# Tuning an antibody Fv against UPF0435 protein FQV30_17105

The target, UPF0435 protein FQV30_17105 from Bacilli (possibly one domain of it): MDLSKPSNENVTFMIEEIKTKLRMVNVDAMKPEHFNASQYEDLRELYEMVAKRDSFSPNEMEAIASELGSLRK

The starting Fv: VH: EVQLQQSGAELVKPGASVKLSCKASGYTFTSHQIHWVKQRPGQGLEWIGLIITDVDVEYYNEKFKTRATLTVDKSSSTAYMQLSSLTSEDSAVYYCARLNDDNDAYYFAVWGTGTTVTVSS VL: QIVLTQSPALMAASPGEKVTITCSVSSSSSSSYSHWYQQKSETSPKPWIYGTSNLASGVPIRFSGSGSGTSYSLTISSLEAEDAATYYCQQWDGQDPTFGGGTKLEIK

Backbone model:
Amino acid sequence: MDLSKPSNENVTFMIEEIKTKLRMVNVDAMKPEHFNASQYEDLRELYEMVAKRDSFSPNEMEAIASELGSLRK
Amino acid sequence: EVQLQQSGAELVKPGASVKLSCKASGYTFTSHQIHWVKQRPGQGLEWIGLIITDVDVEYYNEKFKTRATLTVDKSSSTAYMQLSSLTSEDSAVYYCARLNDDNDAYYFAVWGTGTTVTVSS
Amino acid sequence: QIVLTQSPALMAASPGEKVTITCSVSSSSSSSYSHWYQQKSETSPKPWIYGTSNLASGVPIRFSGSGSGTSYSLTISSLEAEDAATYYCQQWDGQDPTFGGGTKLEIK
Repeated sequence: MDLSKPSNENVTFMIEEIKTKLRMVNVDAMKPEHFNASQYEDLRELYEMVAKRDSFSPNEMEAIASELGSLRK
Repeated sequence: EVQLQQSGAELVKPGASVKLSCKASGYTFTSHQIHWVKQRPGQGLEWIGLIITDVDVEYYNEKFKTRATLTVDKSSSTAYMQLSSLTSEDSAVYYCARLNDDNDAYYFAVWGTGTTVTVSS
Repeated sequence: QIVLTQSPALMAASPGEKVTITCSVSSSSSSSYSHWYQQKSETSPKPWIYGTSNLASGVPIRFSGSGSGTSYSLTISSLEAEDAATYYCQQWDGQDPTFGGGTKLEIK
């Protein structure tokens, strides 16, 4: 998956990977219908940070979920 | 004063569902996760899951993932836990709980009043 | 998943005695703090000790916590009748909280 190129498929992939790794539920409602380049980059940075780490604190999980929620704006 | 007030005792039949409530007061409801914990009589504490109240994201203990559903009503500052397909093993006291305010220690600083669920044939 | 094993599961002691309750953790890779809760019959758990050694608000100074790695303890320097309760340790395994099985402390 080439994440350097914004696409709806890449957004879905990244959200699903974050959801699966963190075992989150009800994340699908956070997928934006539209996104700009800044939102895409923010999601990619978040995805890459999550992909590198093995564990998260309760507050870190909350921050990740809140960041995903902000993409719908 | 931060409080978590839980709904009253439930007597239910096997196979049914129950929905428990946890009303928060004394703080901004969306600023903290709500956790749920089970305690069977004479037994220890078992974590069920949490809901991130701002964004409605749920996270479960795998043991409960298929039968428990956590929701919130932000307008009433109330968290809910629905537990389905009840068996006698679900007879317990159920607590909601909230973490402390500080970011450098994570412990359950506030516990709800508890709801006793009795599953009887 | 880490496993927290408390010892003893049940004990009795007389007022004035020193009491020590232990919490063993199955994996040293769990480099975190032990938290402790006090629960009396028919009531909700109360935060008692957090971050291994810090007393929660209102907890008497006769209580202390210590430990590191895979071994943690709660100590009461001089037992009082009001200390009869069940004590639970808890740690975070990443974002998953895990509780010990509890130690029920009774007064002789």

The site joins two target stretches: L22 to V27, mostly loop, and S55 to S66, which runs from a loop into a helix. VH CDR-H2 spans both, while CDR-H3 and VL CDR-L3 gather around target P58. Numbering is sequential along each chain, rather than by an antibody scheme.

Nothing here is measured: the structures are predicted, and each binding change reflects how a model scores the variant's interface. Every round mutates the working design, the best so far, and is compared with it.

## The heavy-chain loops and VL D96

Round 1 makes VH D102E, and the score is essentially unchanged. Neither acid holds a contact with the target, and losing the hydrogen bond from VH N103 to target N59 has no evident cost. The starting Fv remains the working design.

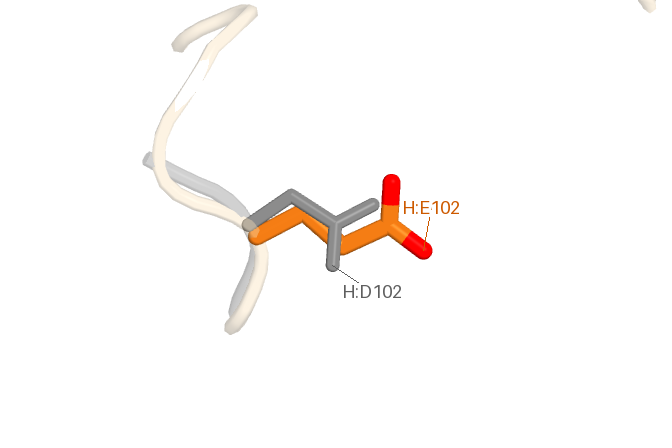
VH D102E, with the old side chain gray and the new one orange; target residues, blue in these close-ups, are too distant to appear here. Here and below, any dashes link polar atoms that lie close in one sampled model; some don't hold up in repeat predictions, and the text doesn't count them.

Round 2 pairs VH L50D with VH E58R, and the variant is far less likely to bind, by the model. It has no reliable pose, so only the old contacts offer clues. VH E58 rests against target V25 and shares a backbone hydrogen bond with it, while VH L50 has no stable target contact. Reversing one charge or adding another near target M61 could each be disruptive. Both mutations are dropped.

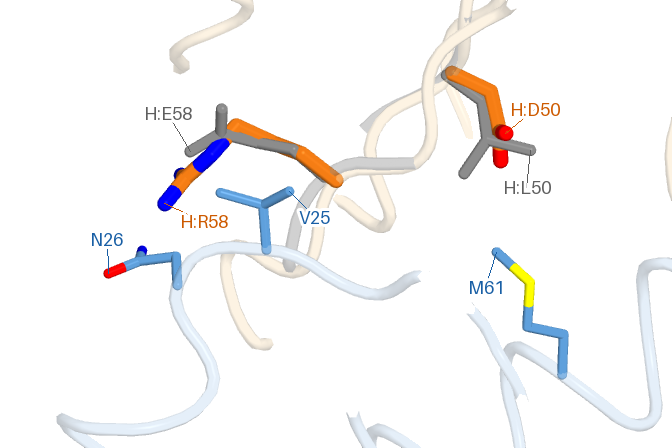
VH L50D and E58R, overlaid on the earlier design's pose, with target V25, N26 and M61.

In round 3, VH Q33Y and VH E58Y are computed to be strongly unfavorable, and the model cannot place the Fv with confidence. VH Q33 had hydrogen-bonded to the backbone of target P58, a job a bulky ring may be unable to do in that space. The contact with target V25 may also be disturbed. Neither tyrosine is kept.

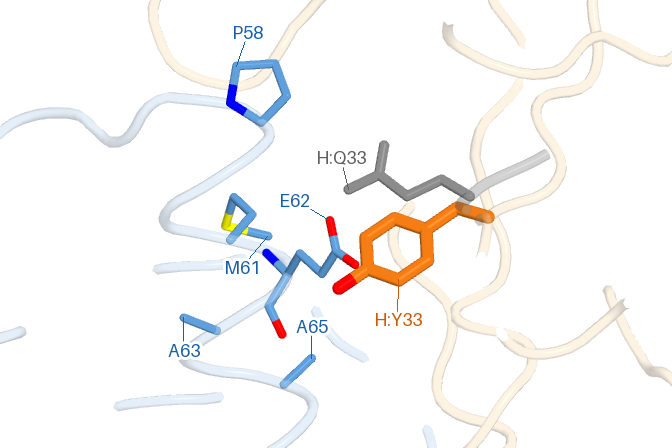
VH Q33Y beside target P58, M61, E62 and A65.

Round 4 combines VH D56Y and VH Y106H, with a neutral predicted effect. The hydrogen bond from VH position 56 to target N26 survives, plausibly because it uses the binder's backbone. VH H106 lies against target P58 and N59 as the tyrosine did, one ring standing in for another. The working design is unchanged.

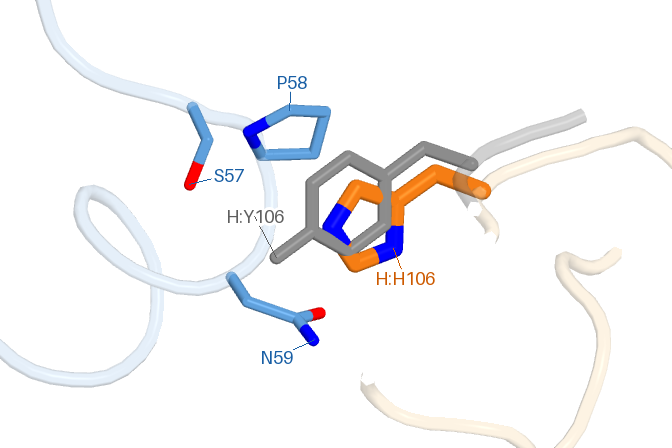
VH Y106H with target S57, P58 and N59.

With VH V55Y and VL D96W in round 5, the modelled interface deteriorates sharply, leaving no trustworthy pose. VH V55 had nestled against target M30 and A65, and VL D96 had formed a salt bridge with target R23. Tyrosine may crowd the first spot, and tryptophan cannot supply the charge for the second. The pair is discarded.

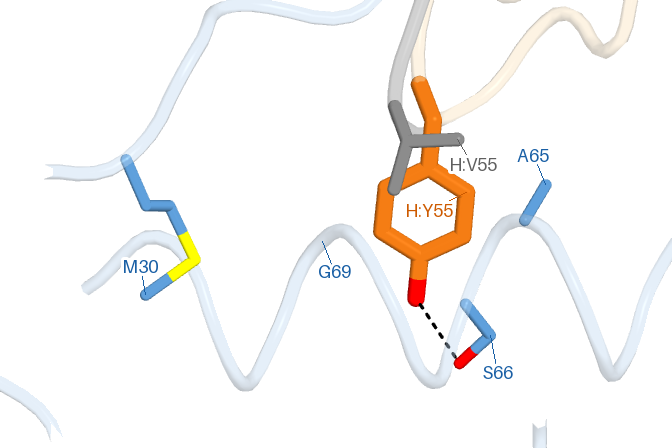
VH V55Y near target M30, A65, S66 and G69.

Round 6 brings VH E58D and VL D96Y, which are far inferior by the score and are also discarded. No dependable pose emerges. Aspartate keeps its charge but is shorter against target V25, while tyrosine removes the acid facing target R23. Both positions have now featured in repeated setbacks, though never alone.

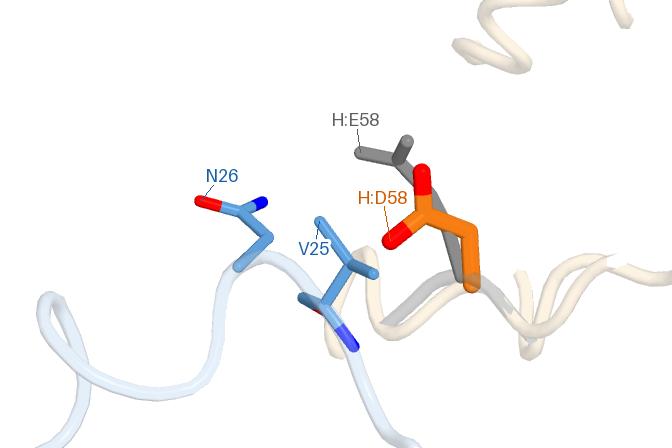
VH E58D, superimposed on the earlier design's pose, with target V25 and N26.

Round 7 makes VH V57L alone, and the predicted effect is strongly negative. The valine sits among target M24, V27, M30 and A65; with leucine, the model finds no convincing placement. Both side chains are hydrophobic, so shape is the likely problem: this pocket seems to suit a short, β-branched residue. Valine stays.

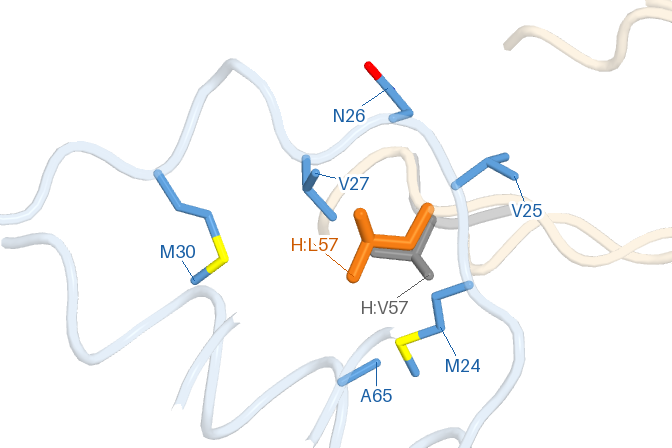
VH V57L among target M24, V27, M30 and A65.

## The CDR-H2 turn and CDR-H3

Round 8 introduces VH D54S and VH D56E, and the modelled interface improves. VH position 54 only grazes target S66 before, and target E62 and S66 afterward. VH E56 retains the backbone hydrogen bond to target N26, and VH Q33 gains one to target E62. Removing an acid near that glutamate may ease repulsion, although neither mutation is isolated. Both enter the working design.

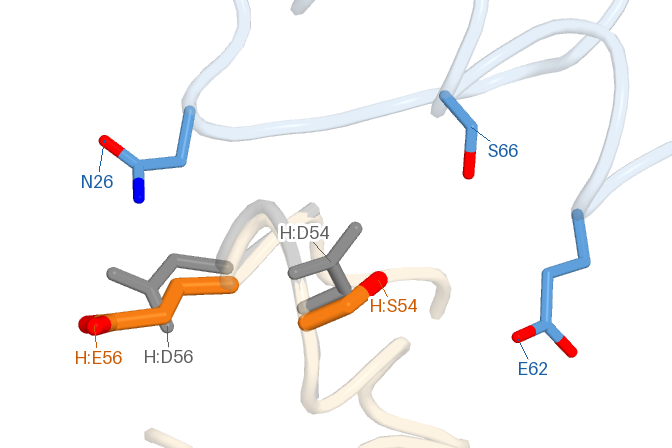
VH D54S and D56E with target N26, E62 and S66.

After VH N100D in round 9, the Fv is far more likely to bind, by the model. Neither residue has a lasting target contact, but neighboring VH D101 gains a hydrogen bond to target N59. The effect is probably indirect, perhaps through the way CDR-H3 is held. The mutation is carried forward.

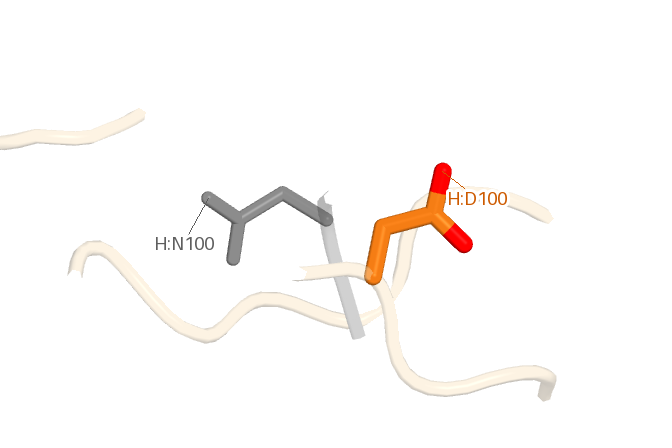
VH N100D, with no target residue near enough to be drawn.

Round 10 tries VH S54T, and the score holds level. Threonine, like serine, merely brushes target E62 and S66, so its extra methyl group apparently has little to do. Serine is retained.

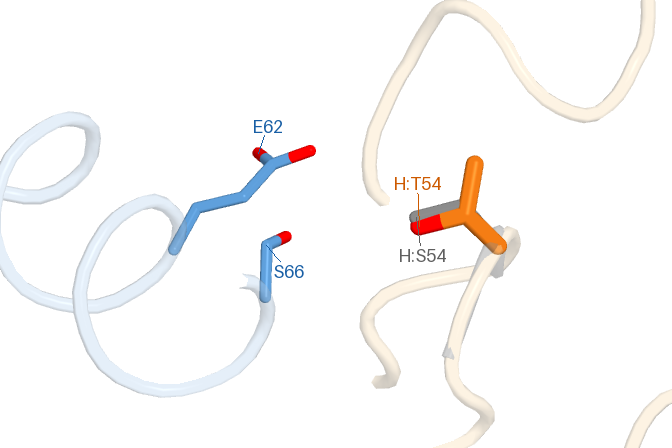
VH S54T next to target E62 and S66.

In round 11, VH V57L with VH Y106L is computed to be highly unfavorable. VH L57 touches target N26 and V27 but gives up target M24 and A65, while VH L106 keeps target P58 and N59 but loses S57. VH E58 gains a hydrogen bond to target N26 as VH E56 loses its own. Also gone are the contact of VH V55 with target A65 and the salt bridge from VH E62 to target R23. Together with round 7, this suggests that leucine at VH position 57 unseats CDR-H2. Neither mutation is kept.

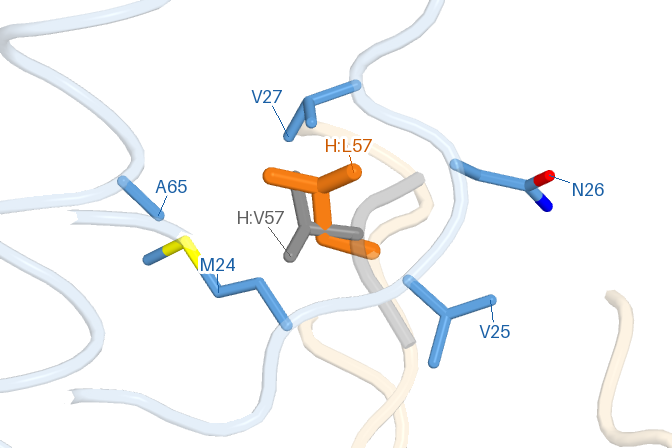
VH V57L with target M24, V25, N26, V27 and A65.

## CDR-L3 and the surface around target P58 and M61

Round 12 makes VL G94Y, which is inferior by the score. The glycine skims target S55 to P58, whereas the tyrosine presses against target D54 and S55. VH Y106 gains hydrogen bonds to target S57 and N59. However, VL Q95 loses those to the backbones of target L22 and F56, though it now leans on F56, and VH L50 leaves target M61. The added bulk seems to displace a well-seated loop, so glycine stays.

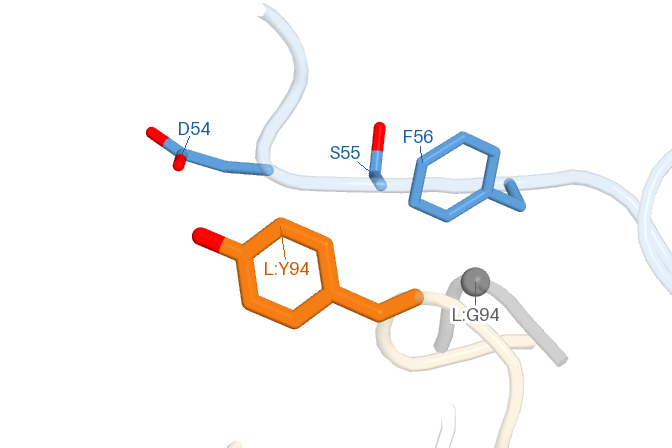
VL G94Y beside target D54, S55 and F56.

For VL W92N and VL Q95Y in round 13, the predicted effect is heavily negative. The small asparagine hardly reaches target P58, which the tryptophan had covered. VL Y95 keeps the backbone bond with target F56 and meets target S55, but loses target L22 and M61. VH Q33, H35 and L50 now pack against target P58, while other VH contacts with target N59, M61 and A65 disappear. The Fv appears to shift into a poorer fit, and both mutations are dropped.

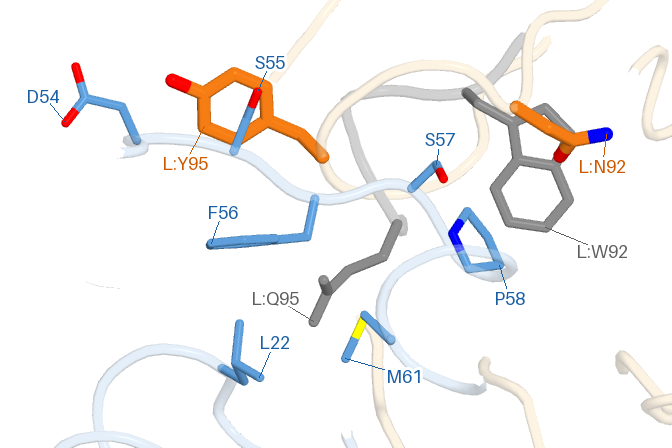
VL W92N and Q95Y with target L22, S55, F56, P58 and M61.

Round 14 pairs VH D102I with VH Y106E, and the result is computed to be favorable. VH position 102 still makes no steady contact. VH E106 keeps the packing against target P58 and N59 and adds hydrogen bonds to target S57, N59 and the N59 backbone. A carboxylate suits this spot at the start of a helix, where backbone NH groups are typically exposed. VH Q33 and D101 also gain packing, while VH V55 leaves target A65. The glutamate offers the clearer explanation, but the isoleucine may contribute. Both join the working design.

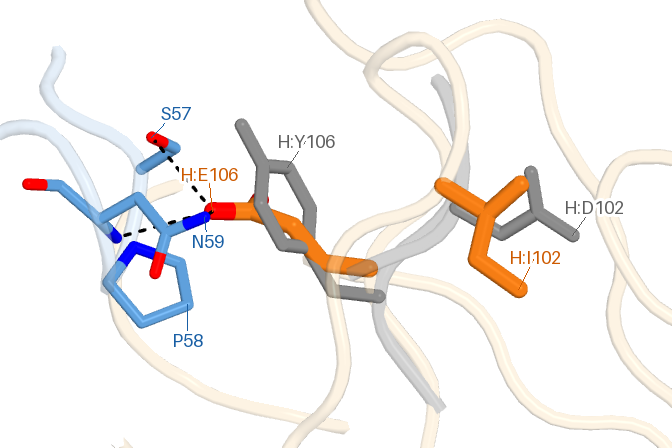
VH D102I and Y106E with target S57, P58 and N59.

Under VH L50Q and VH I52Y in round 15, the modelled interface deteriorates greatly. The polar glutamine loses the leucine's contact with target M61. The tyrosine keeps the isoleucine's contacts with target M61 and E62 and reaches A65, but VH Q33 shifts its packing from target P58 to E62, and VL Q95 stops packing against target F56. Lost hydrophobic cover, crowding or both may be responsible. The pair is discarded.

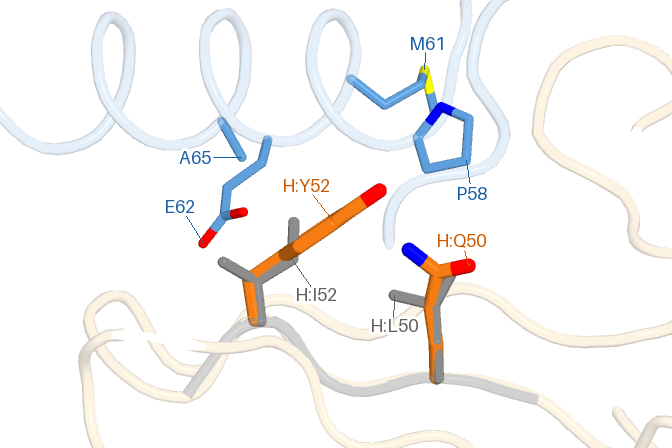
VH L50Q and I52Y around target P58, M61, E62 and A65.

## The whole interface

The best design comes from round 14 and carries VH D54S, D56E, N100D, D102I and Y106E. Its modelled interface is confident, and it is predicted to be far more likely to bind than the starting Fv.

Its sequence: VH: EVQLQQSGAELVKPGASVKLSCKASGYTFTSHQIHWVKQRPGQGLEWIGLIITSVEVEYYNEKFKTRATLTVDKSSSTAYMQLSSLTSEDSAVYYCARLDDINDAEYFAVWGTGTTVTVSS VL: QIVLTQSPALMAASPGEKVTITCSVSSSSSSSYSHWYQQKSETSPKPWIYGTSNLASGVPIRFSGSGSGTSYSLTISSLEAEDAATYYCQQWDGQDPTFGGGTKLEIK

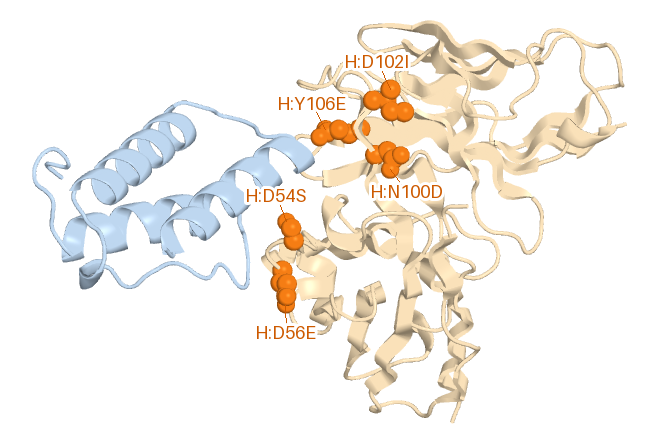
The final complex, with the target pale blue, the Fv pale orange and the mutated side chains as orange spheres.

The predictions favor a snug hydrophobic center: VH V57 among target M24, V27 and A65, VH L50 and I52 on target M61, and VL W92 on target P58. Around it they favor well-placed polar groups. VH E58 pairs with the backbone of target V25, VH Q33 and VL Q95 reach exposed target backbone, and VH E62 and VL D96 offer acids to target R23.

The predicted gains come at the edges, with a small neutral residue at VH position 54, aspartate at VH position 100, and the acids VH D101 and E106 facing target N59. VH positions 56 and 102 appear tolerant. The clearest things to avoid are leucine at VH position 57 and tyrosine at VL position 94. The predictions also discourage new aromatic bulk in the center and replacing VH E58 or VL D96, though that evidence comes only from paired mutations.